Minibinder design against a RidA family protein

Target sequence: MERKPILDAKTIGPYSPAQKVGNFLFVSGQIGLNPTTGVLENKDIETETKQTLVNLLAILNSAGYDSGDVISTTVYLKDIGDFAAMNAVYASFFQQGNYPTRATVQVAALPKDARVEISAIAYRQHKR

Starting binder: GESIVVFDEENPAVYFHVVMDPEYEEAILEAMLEDLGREEAREFLEEMYKDAKEALEELKKNPEYPPEFLANAKQLIAIIAALLEELDR

The two are predicted to dock like this:
């Protein structure tokens, strides 16, 4: 099965990087691709993680959600040795006391030779 | 830990799954108990569990969704179930 790059910022067509499924918003994995330049912000893992989270937030905001609505993330790391540096940036991105659940996975490779990819699920429980 | 192997012909990556961050799960439950209390935390988790099960069924019916959404929904359901079990102890 052919797998399209999750972070193709120029994707045009019937699908988008975020989709509503029931009361949840599912956001496809994002990498640290700068949307203005089209270049991966890979100076170091901290810069790359920051851009990844900025991209994720932009998608959430475009769908009417914010980081406080995120209830779950999956973090994919090329090298688990980057965990502490990734986590320092990650932790500052979410509100203390309102962190999403998280799974962290070491992978063999990511699109465009990225070091980190983050997907998310957002949820709003009450529509009454 | 667990490992999940995914083959992608265009980008032949091997995925390894490092099992969840248990410290985060415990901290999340503690925060919920502090903010909501046990009864409200249970209600929140039970409603989210129900909603997640419905989302999973929708994902199964429609293969046009990215395959990762199904995996993420299954992961979320497992985490919620674990939190509910912990709440019962």
């Amino acid at each position: 099965m052919e797998r399209k790059p999750i972070l193709d910022a120029k994707t045009i067509g019937p699908y988008s990087p975020a989709q509503k499924v029931g009361n949840f918003l599912f956001v496809s994995g994002q990498i640290g691709l700068n949307p203005t330049t089209g270049v991966l912000e890979n100076k170091d893992i901290e810069t790359e993680t920051k851009q990844t989270l900025v991209n994720l937030l932009a998608i959430l905001n475009s769908a009417g959600y914010d980081s406080g609505d995120v209830i779950s993330t999956t973090v994919y790391l090329k090298d688990i040795g980057d965990f502490a540096a990734m986590n320092a940036v990650y932790a500052s991105f979410f509100q203390q006391g309102n962190y999403p659940t998280r799974a962290t996975v070491q992978v063999a490779a990511l699109p465009k030779d990225a070091r980190v990819e983050i997907s998310a699920i957002a949820y709003r429980q009450h529509k009454r | 830990g667990e490992s999940i192997v995914v083959f992608d012909e265009e980008n032949p990556a091997v995925y390894f799954h490092v099992v969840m961050d248990p410290e985060y799960e415990e901290a999340i439950l503690e925060a919920m108990l502090e903010d909501l209390g046990r009864e409200e935390a249970r209600e929140f988790l039970e409603e989210m569990y129900k909603d997640a099960k419905e989302a999973l069924e929708e994902l199964k019916k429609n293969p046009e969704y990215p395959p990762e959404f199904l995996a993420n929904a299954k992961q979320l359901i497992a985490i919620i179930a674990a939190l509910l079990e912990e709440l019962d102890r």

All structures and binding outcomes here were predicted by computer, not measured.

The first variant put tyrosine in place of Phe16 and lysine in place of Tyr65 on the binder, and was predicted to be a weaker binder. Tyr65 had rested against the target's Gln19 and Val21; lysine hydrogen-bonded to Gln19 but left Val21. That lost hydrophobic cover may have outweighed Tyr16's closer fit against target Val105.

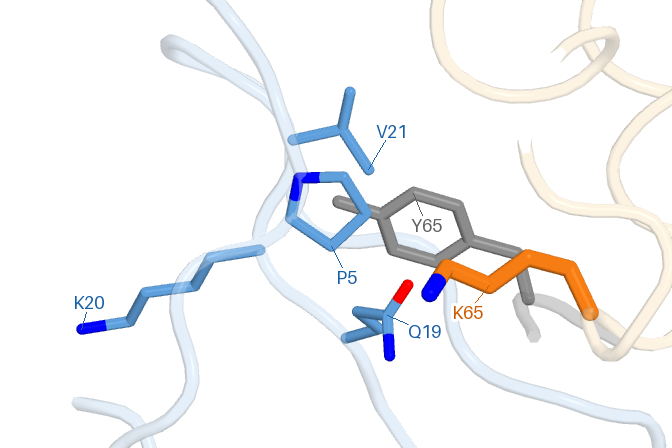
Lysine (orange) in place of Tyr65 (gray), with target Gln19 and Val21 (blue). The close-ups each come from a single predicted structure, whose polar contacts are dashed; some don't hold up in repeat predictions, and the text doesn't count them.

Tryptophan in place of Tyr15, with tyrosine in place of Leu59, was expected to reduce affinity sharply. No reliable complex emerged. Tyr15 had made no lasting contact, whereas Leu59 had sat against target Val21 and Phe26, where a larger, more polar ring may not fit.

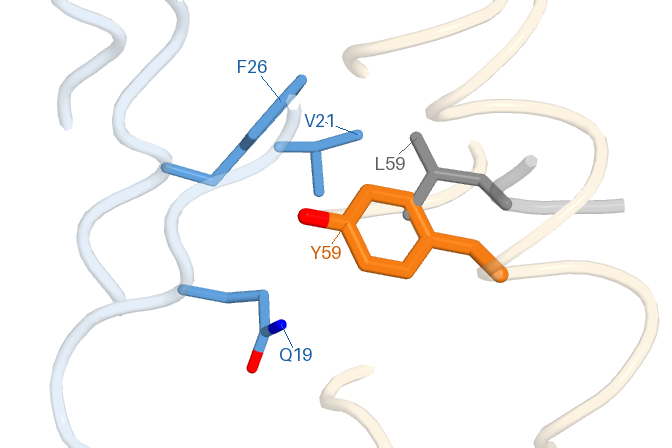
Tyrosine in place of Leu59, with target Val21 and Phe26.

The next variant had leucine in place of Asn11, aspartate in place of Glu43, asparagine in place of Ala55 and methionine in place of Leu76. The predicted effect was strongly negative, with no dependable binding mode. Ala55 had touched target Val21 and Phe24, and Leu76 target Phe24, Ile71 and Ile121. Disturbing this nonpolar surface was the likely cause, as the other two positions had no stable contacts.

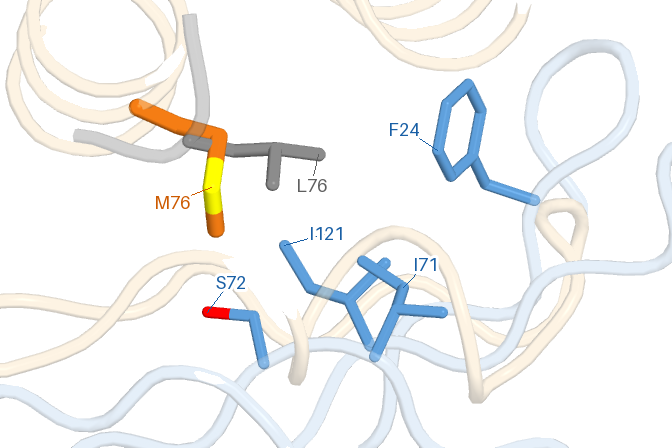
Methionine in place of Leu76, overlaid on the earlier pose, with target Phe24, Ile71 and Ile121.

Isoleucine in place of both Val18 and Phe69 was predicted to be highly deleterious. Position 18 only grazed the target either way. Ile69 kept the phenylalanine's contacts with target Gln19 and Phe26 but lost Ser28, and the binder shifted, suggesting that the ring's reach mattered.

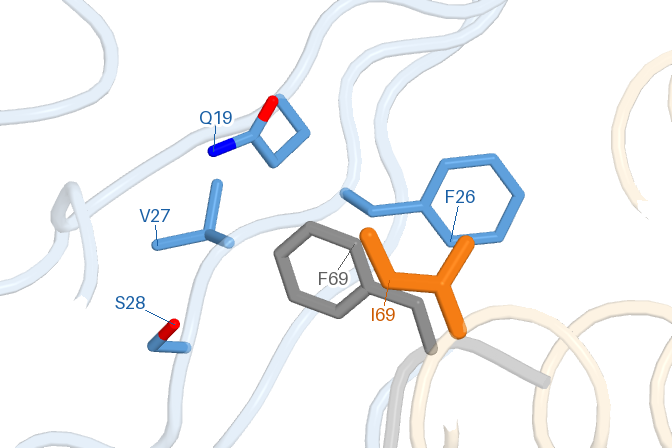
Isoleucine in place of Phe69, with target Gln19, Phe26 and Ser28.

Asparagine in place of Ala55, paired with aspartate in place of Asn72, was expected to hurt badly. The binder could not be placed with confidence. Asn72 had lain against target Phe26 and Ile121 and hydrogen-bonded to Ser119, and a short, charged side chain may be costly to bury there. Asn55 had now appeared in two poorly scoring variants, though never alone.

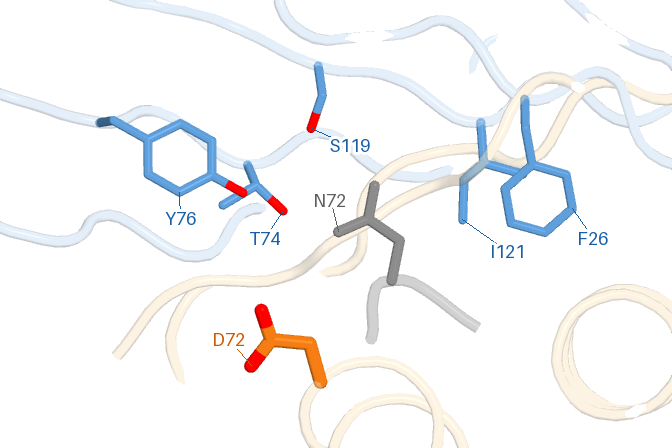
Aspartate in place of Asn72, overlaid on the earlier pose, with target Phe26, Ser119 and Ile121.

Valine in place of Phe16 and glutamine in place of Glu68 were expected to enhance affinity, and this variant became the incumbent. Glu68 had sat near the like charge of target Glu117. Neutral glutamine hydrogen-bonded to that residue and to target Tyr76, keeping the bond to the Gly29 backbone but leaving Ser28. Relief of repulsion was a plausible explanation, since Val16 only brushed the target.

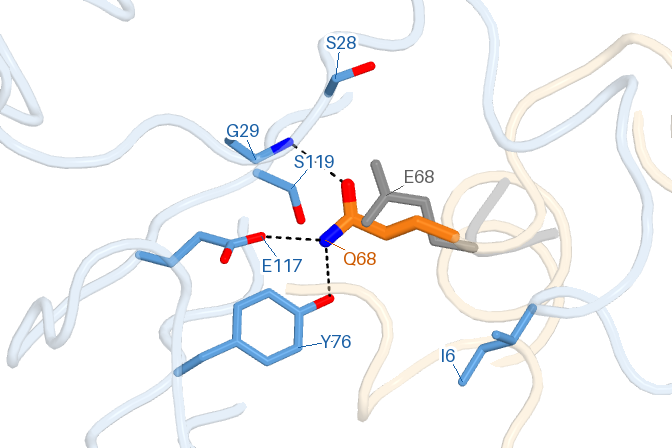
Glutamine in place of Glu68, with target Gly29, Tyr76 and Glu117.

With glutamine in place of Glu10, glutamate in place of Val19, arginine in place of Gln68 and methionine in place of Phe69, a much weaker binder was predicted. No trustworthy pose was found. The replacements put a charge where Val19 had met target Ile80, altered Gln68's hydrogen-bonding group and removed the ring beside target Phe26; any of these could have contributed.

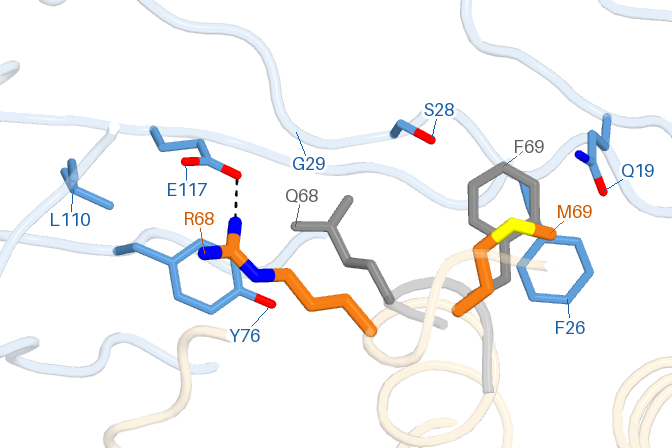
Arginine in place of Gln68 and methionine in place of Phe69, with target Phe26, Tyr76 and Glu117.

Phenylalanine in place of both Ile28 and Ala71 was predicted to be beneficial, giving a new incumbent. Phe28 retained the contact with target Thr101 and also reached Ile71, while Phe71 lightly touched target Thr74 and Tyr76. The binder shifted, gaining hydrogen bonds from its Asp21 to target Thr104 and its Tyr24 to target Asn87 while losing others. Added hydrophobic contact may have driven the gain.

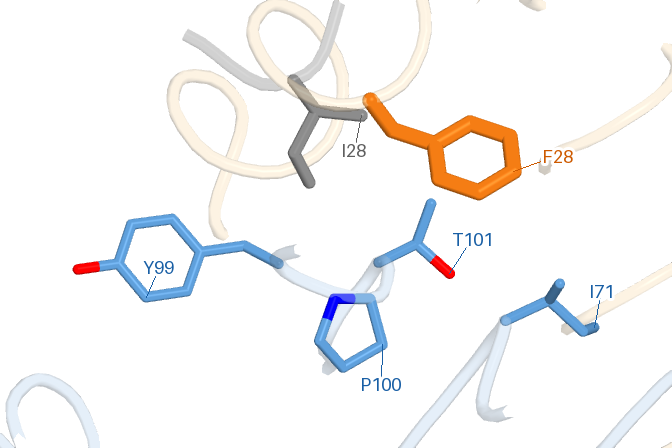
Phenylalanine in place of Ile28, with target Ile71 and Thr101.

Serine in place of Asn72, together with valine in place of Ile79, was expected to hurt. Val79 still met target Thr101. Serine, probably too short, lost the hydrogen bonds Asn72 had by then made to target Thr74, Tyr76 and Ser119.

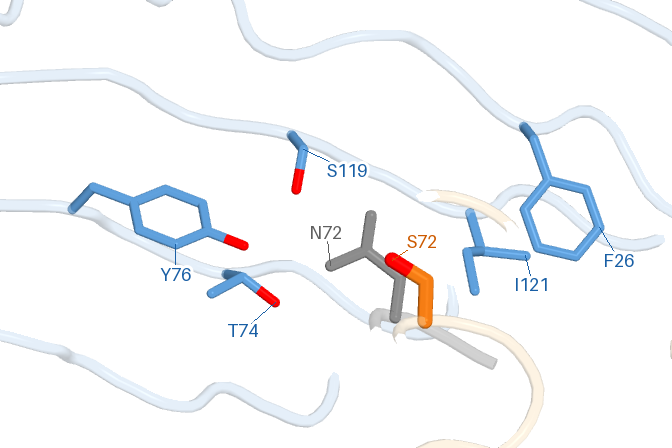
Serine in place of Asn72, with target Thr74, Tyr76 and Ser119.

For lysine in place of both Glu43 and Met48, the predicted effect was negative. Position 43 stayed clear of the target. Lys48 kept methionine's contacts with target Phe24 and Tyr123, added Ile71 and hydrogen-bonded to Tyr123, but burying a charge there may have cost more. The binder's His17 also lost its backbone bond to target Gln106.

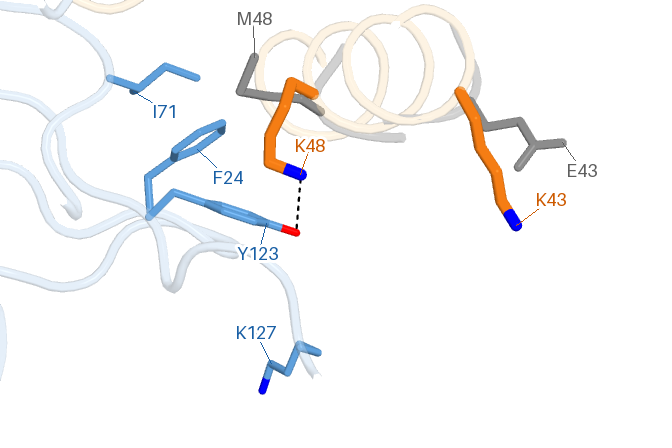
Lysine in place of Met48 and Glu43, with target Phe24, Ile71 and Tyr123.

Another variant carried arginine in place of Tyr15, leucine in place of Val18, tyrosine in place of Glu43 and proline in place of Asp51. It was expected to reduce affinity greatly. Asp51 had hydrogen-bonded to target Asn23 and Tyr123, whereas proline kept only a contact with Phe24. Proline may also have distorted the second helix, since the binder's Ala55 left target Phe24.

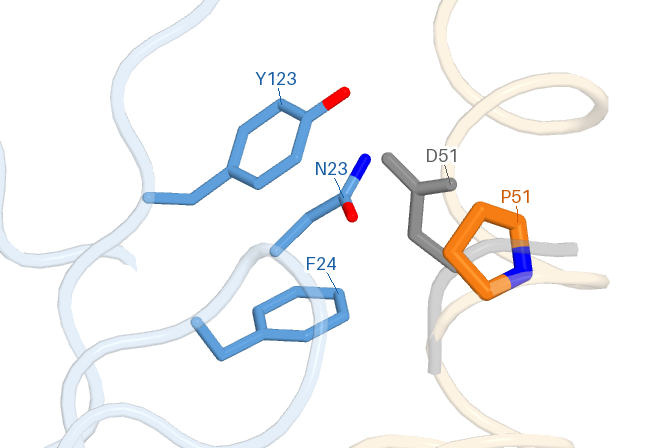
Proline in place of Asp51, with target Asn23, Phe24 and Tyr123.

Phenylalanine in place of Val19 and asparagine in place of Glu34 were predicted to be neutral, so the incumbent stayed. Phe19 kept the backbone bond to target Thr104 but lost valine's contact with Ile80, and position 34 remained away from the interface. New contacts elsewhere, including the binder's Met20 with target Ala103, may have compensated.

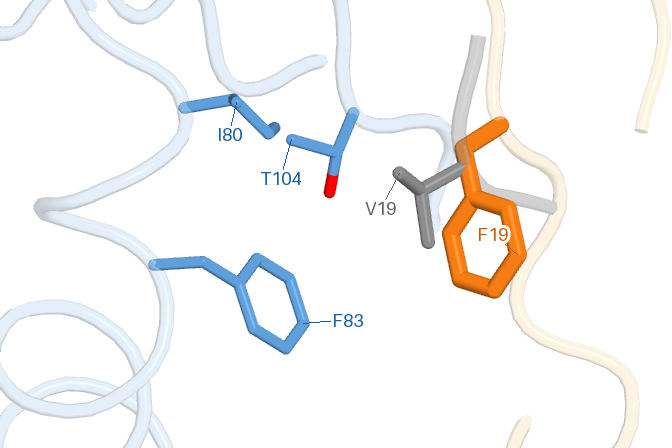
Phenylalanine in place of Val19, with target Ile80 and Thr104.

Glutamine in place of Asp21, aspartate in place of Phe28, phenylalanine in place of Tyr65 and lysine in place of Ala73 were expected to hurt severely. No credible complex resulted. The variant removed the charge behind Asp21's salt bridge with target Arg102 and put charges where Phe28 had met target Ile71 and Ala73 target Phe26. The individual costs could not be separated.

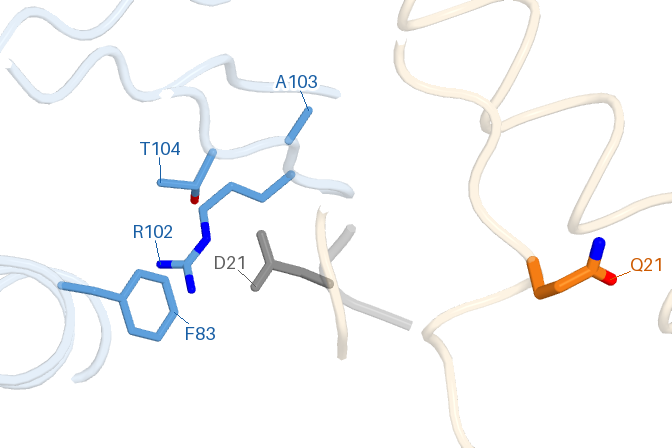
Glutamine in place of Asp21, overlaid on the earlier pose, with target Arg102 and Thr104.

Histidine in place of Val19, tyrosine in place of both Glu25 and Glu64, and aspartate in place of Leu36 were together predicted to be deleterious. His19 held the backbone bond to target Thr104 but left Ile80, as Phe19 had without a net penalty. Tyr25 lost target Thr101, and the binder's His17 and Tyr24 lost hydrogen bonds, which perhaps outweighed Tyr64's new contact with target Ile6.

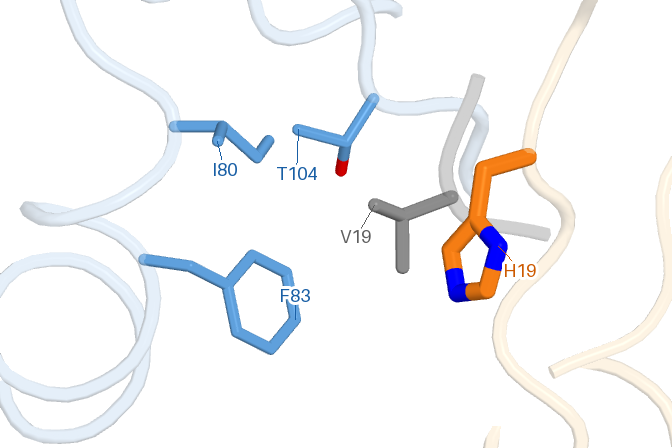
Histidine in place of Val19, with target Ile80 and Thr104.

Tyrosine in place of Phe44, with isoleucine in place of Phe71, was expected to leave affinity about the same and was not kept. Tyr44 met target Tyr123 and Gln125 as before, while isoleucine lost Phe71's light contacts. The binder shifted and lost backbone bonds to target Thr104 and Gln106, so the contacts did not explain the tie.

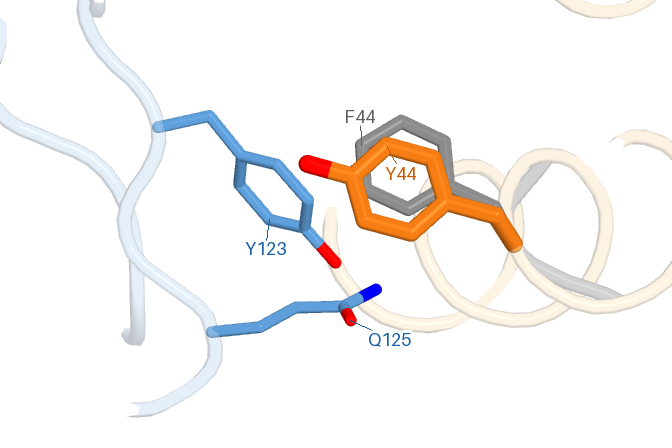
Tyrosine in place of Phe44, with target Tyr123 and Gln125.

Phenylalanine in place of Val19, alanine in place of Tyr24, lysine in place of Arg38 and glutamate in place of Asn72 were expected to help, and the variant became the incumbent. Phe19 now lay against both target Ile80 and Thr104. Glu72 hydrogen-bonded to target Tyr76 and Ser119, its extra length perhaps suiting these hydroxyls better than aspartate or serine, though it left Thr74, Phe26 and Ile121. Ala24 gave up most of tyrosine's contacts, Lys38 made none, and the binder's Gln68 lost hydrogen bonds, so the source of the gain was unclear.

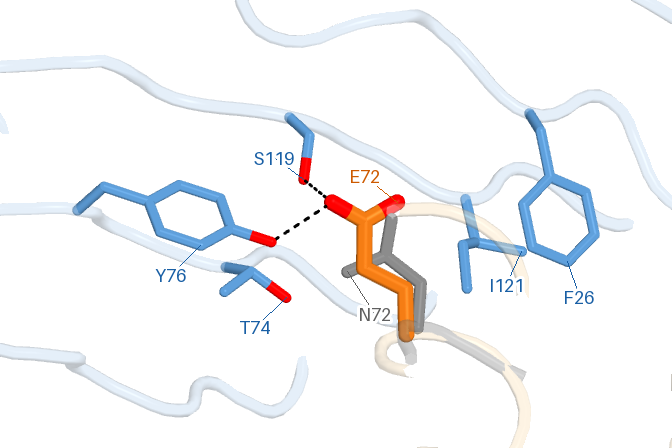
Glutamate in place of Asn72, with target Tyr76 and Ser119.

That design was the best overall, with a confidently modelled interface, and was expected to be a far stronger binder than the start. It carried forward Val16, Phe19, Ala24, Phe28, Lys38, Gln68, Phe71 and Glu72.

Final binder: GESIVVFDEENPAVYVHVFMDPEAEEAFLEAMLEDLGKEEAREFLEEMYKDAKEALEELKKNPEYPPQFLFEAKQLIAIIAALLEELDR

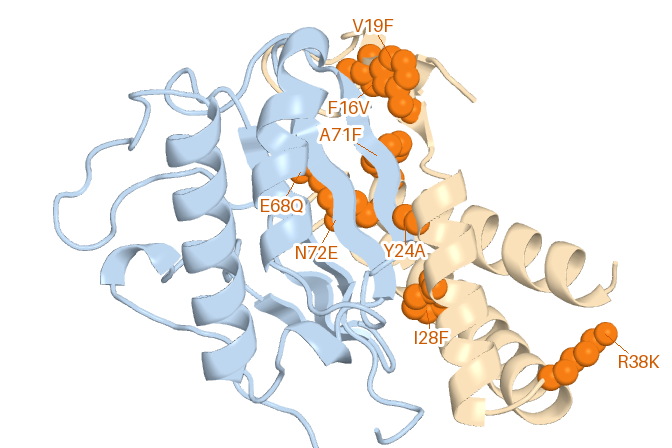
The final complex, with the target pale blue, the binder pale orange and changed side chains as orange spheres.

The predictions favored nonpolar cover for the target's Val21, Phe24, Phe26, Ile71 and Ile121, supplied by the binder's Phe28, Met48, Ala55, Leu59, Ala73 and Leu76, with aromatic rings at 65 and 69. Along the target's Arg102 to Gln106 strand, they favored backbone pairing with binder residues 17, 19 and 21, a hydrophobic side chain at 19, and Asp21 opposite target Arg102. The preferred polar partners were Asp51 for target Asn23 and Tyr123, asparagine or glutamate at 72 for target Tyr76 and Ser119, and neutral glutamine at 68. Though always tested alongside other replacements, the features to avoid appeared to be charges on the hydrophobic patch, larger polar side chains at 55 and 59, serine or aspartate at 72, and proline in the second helix.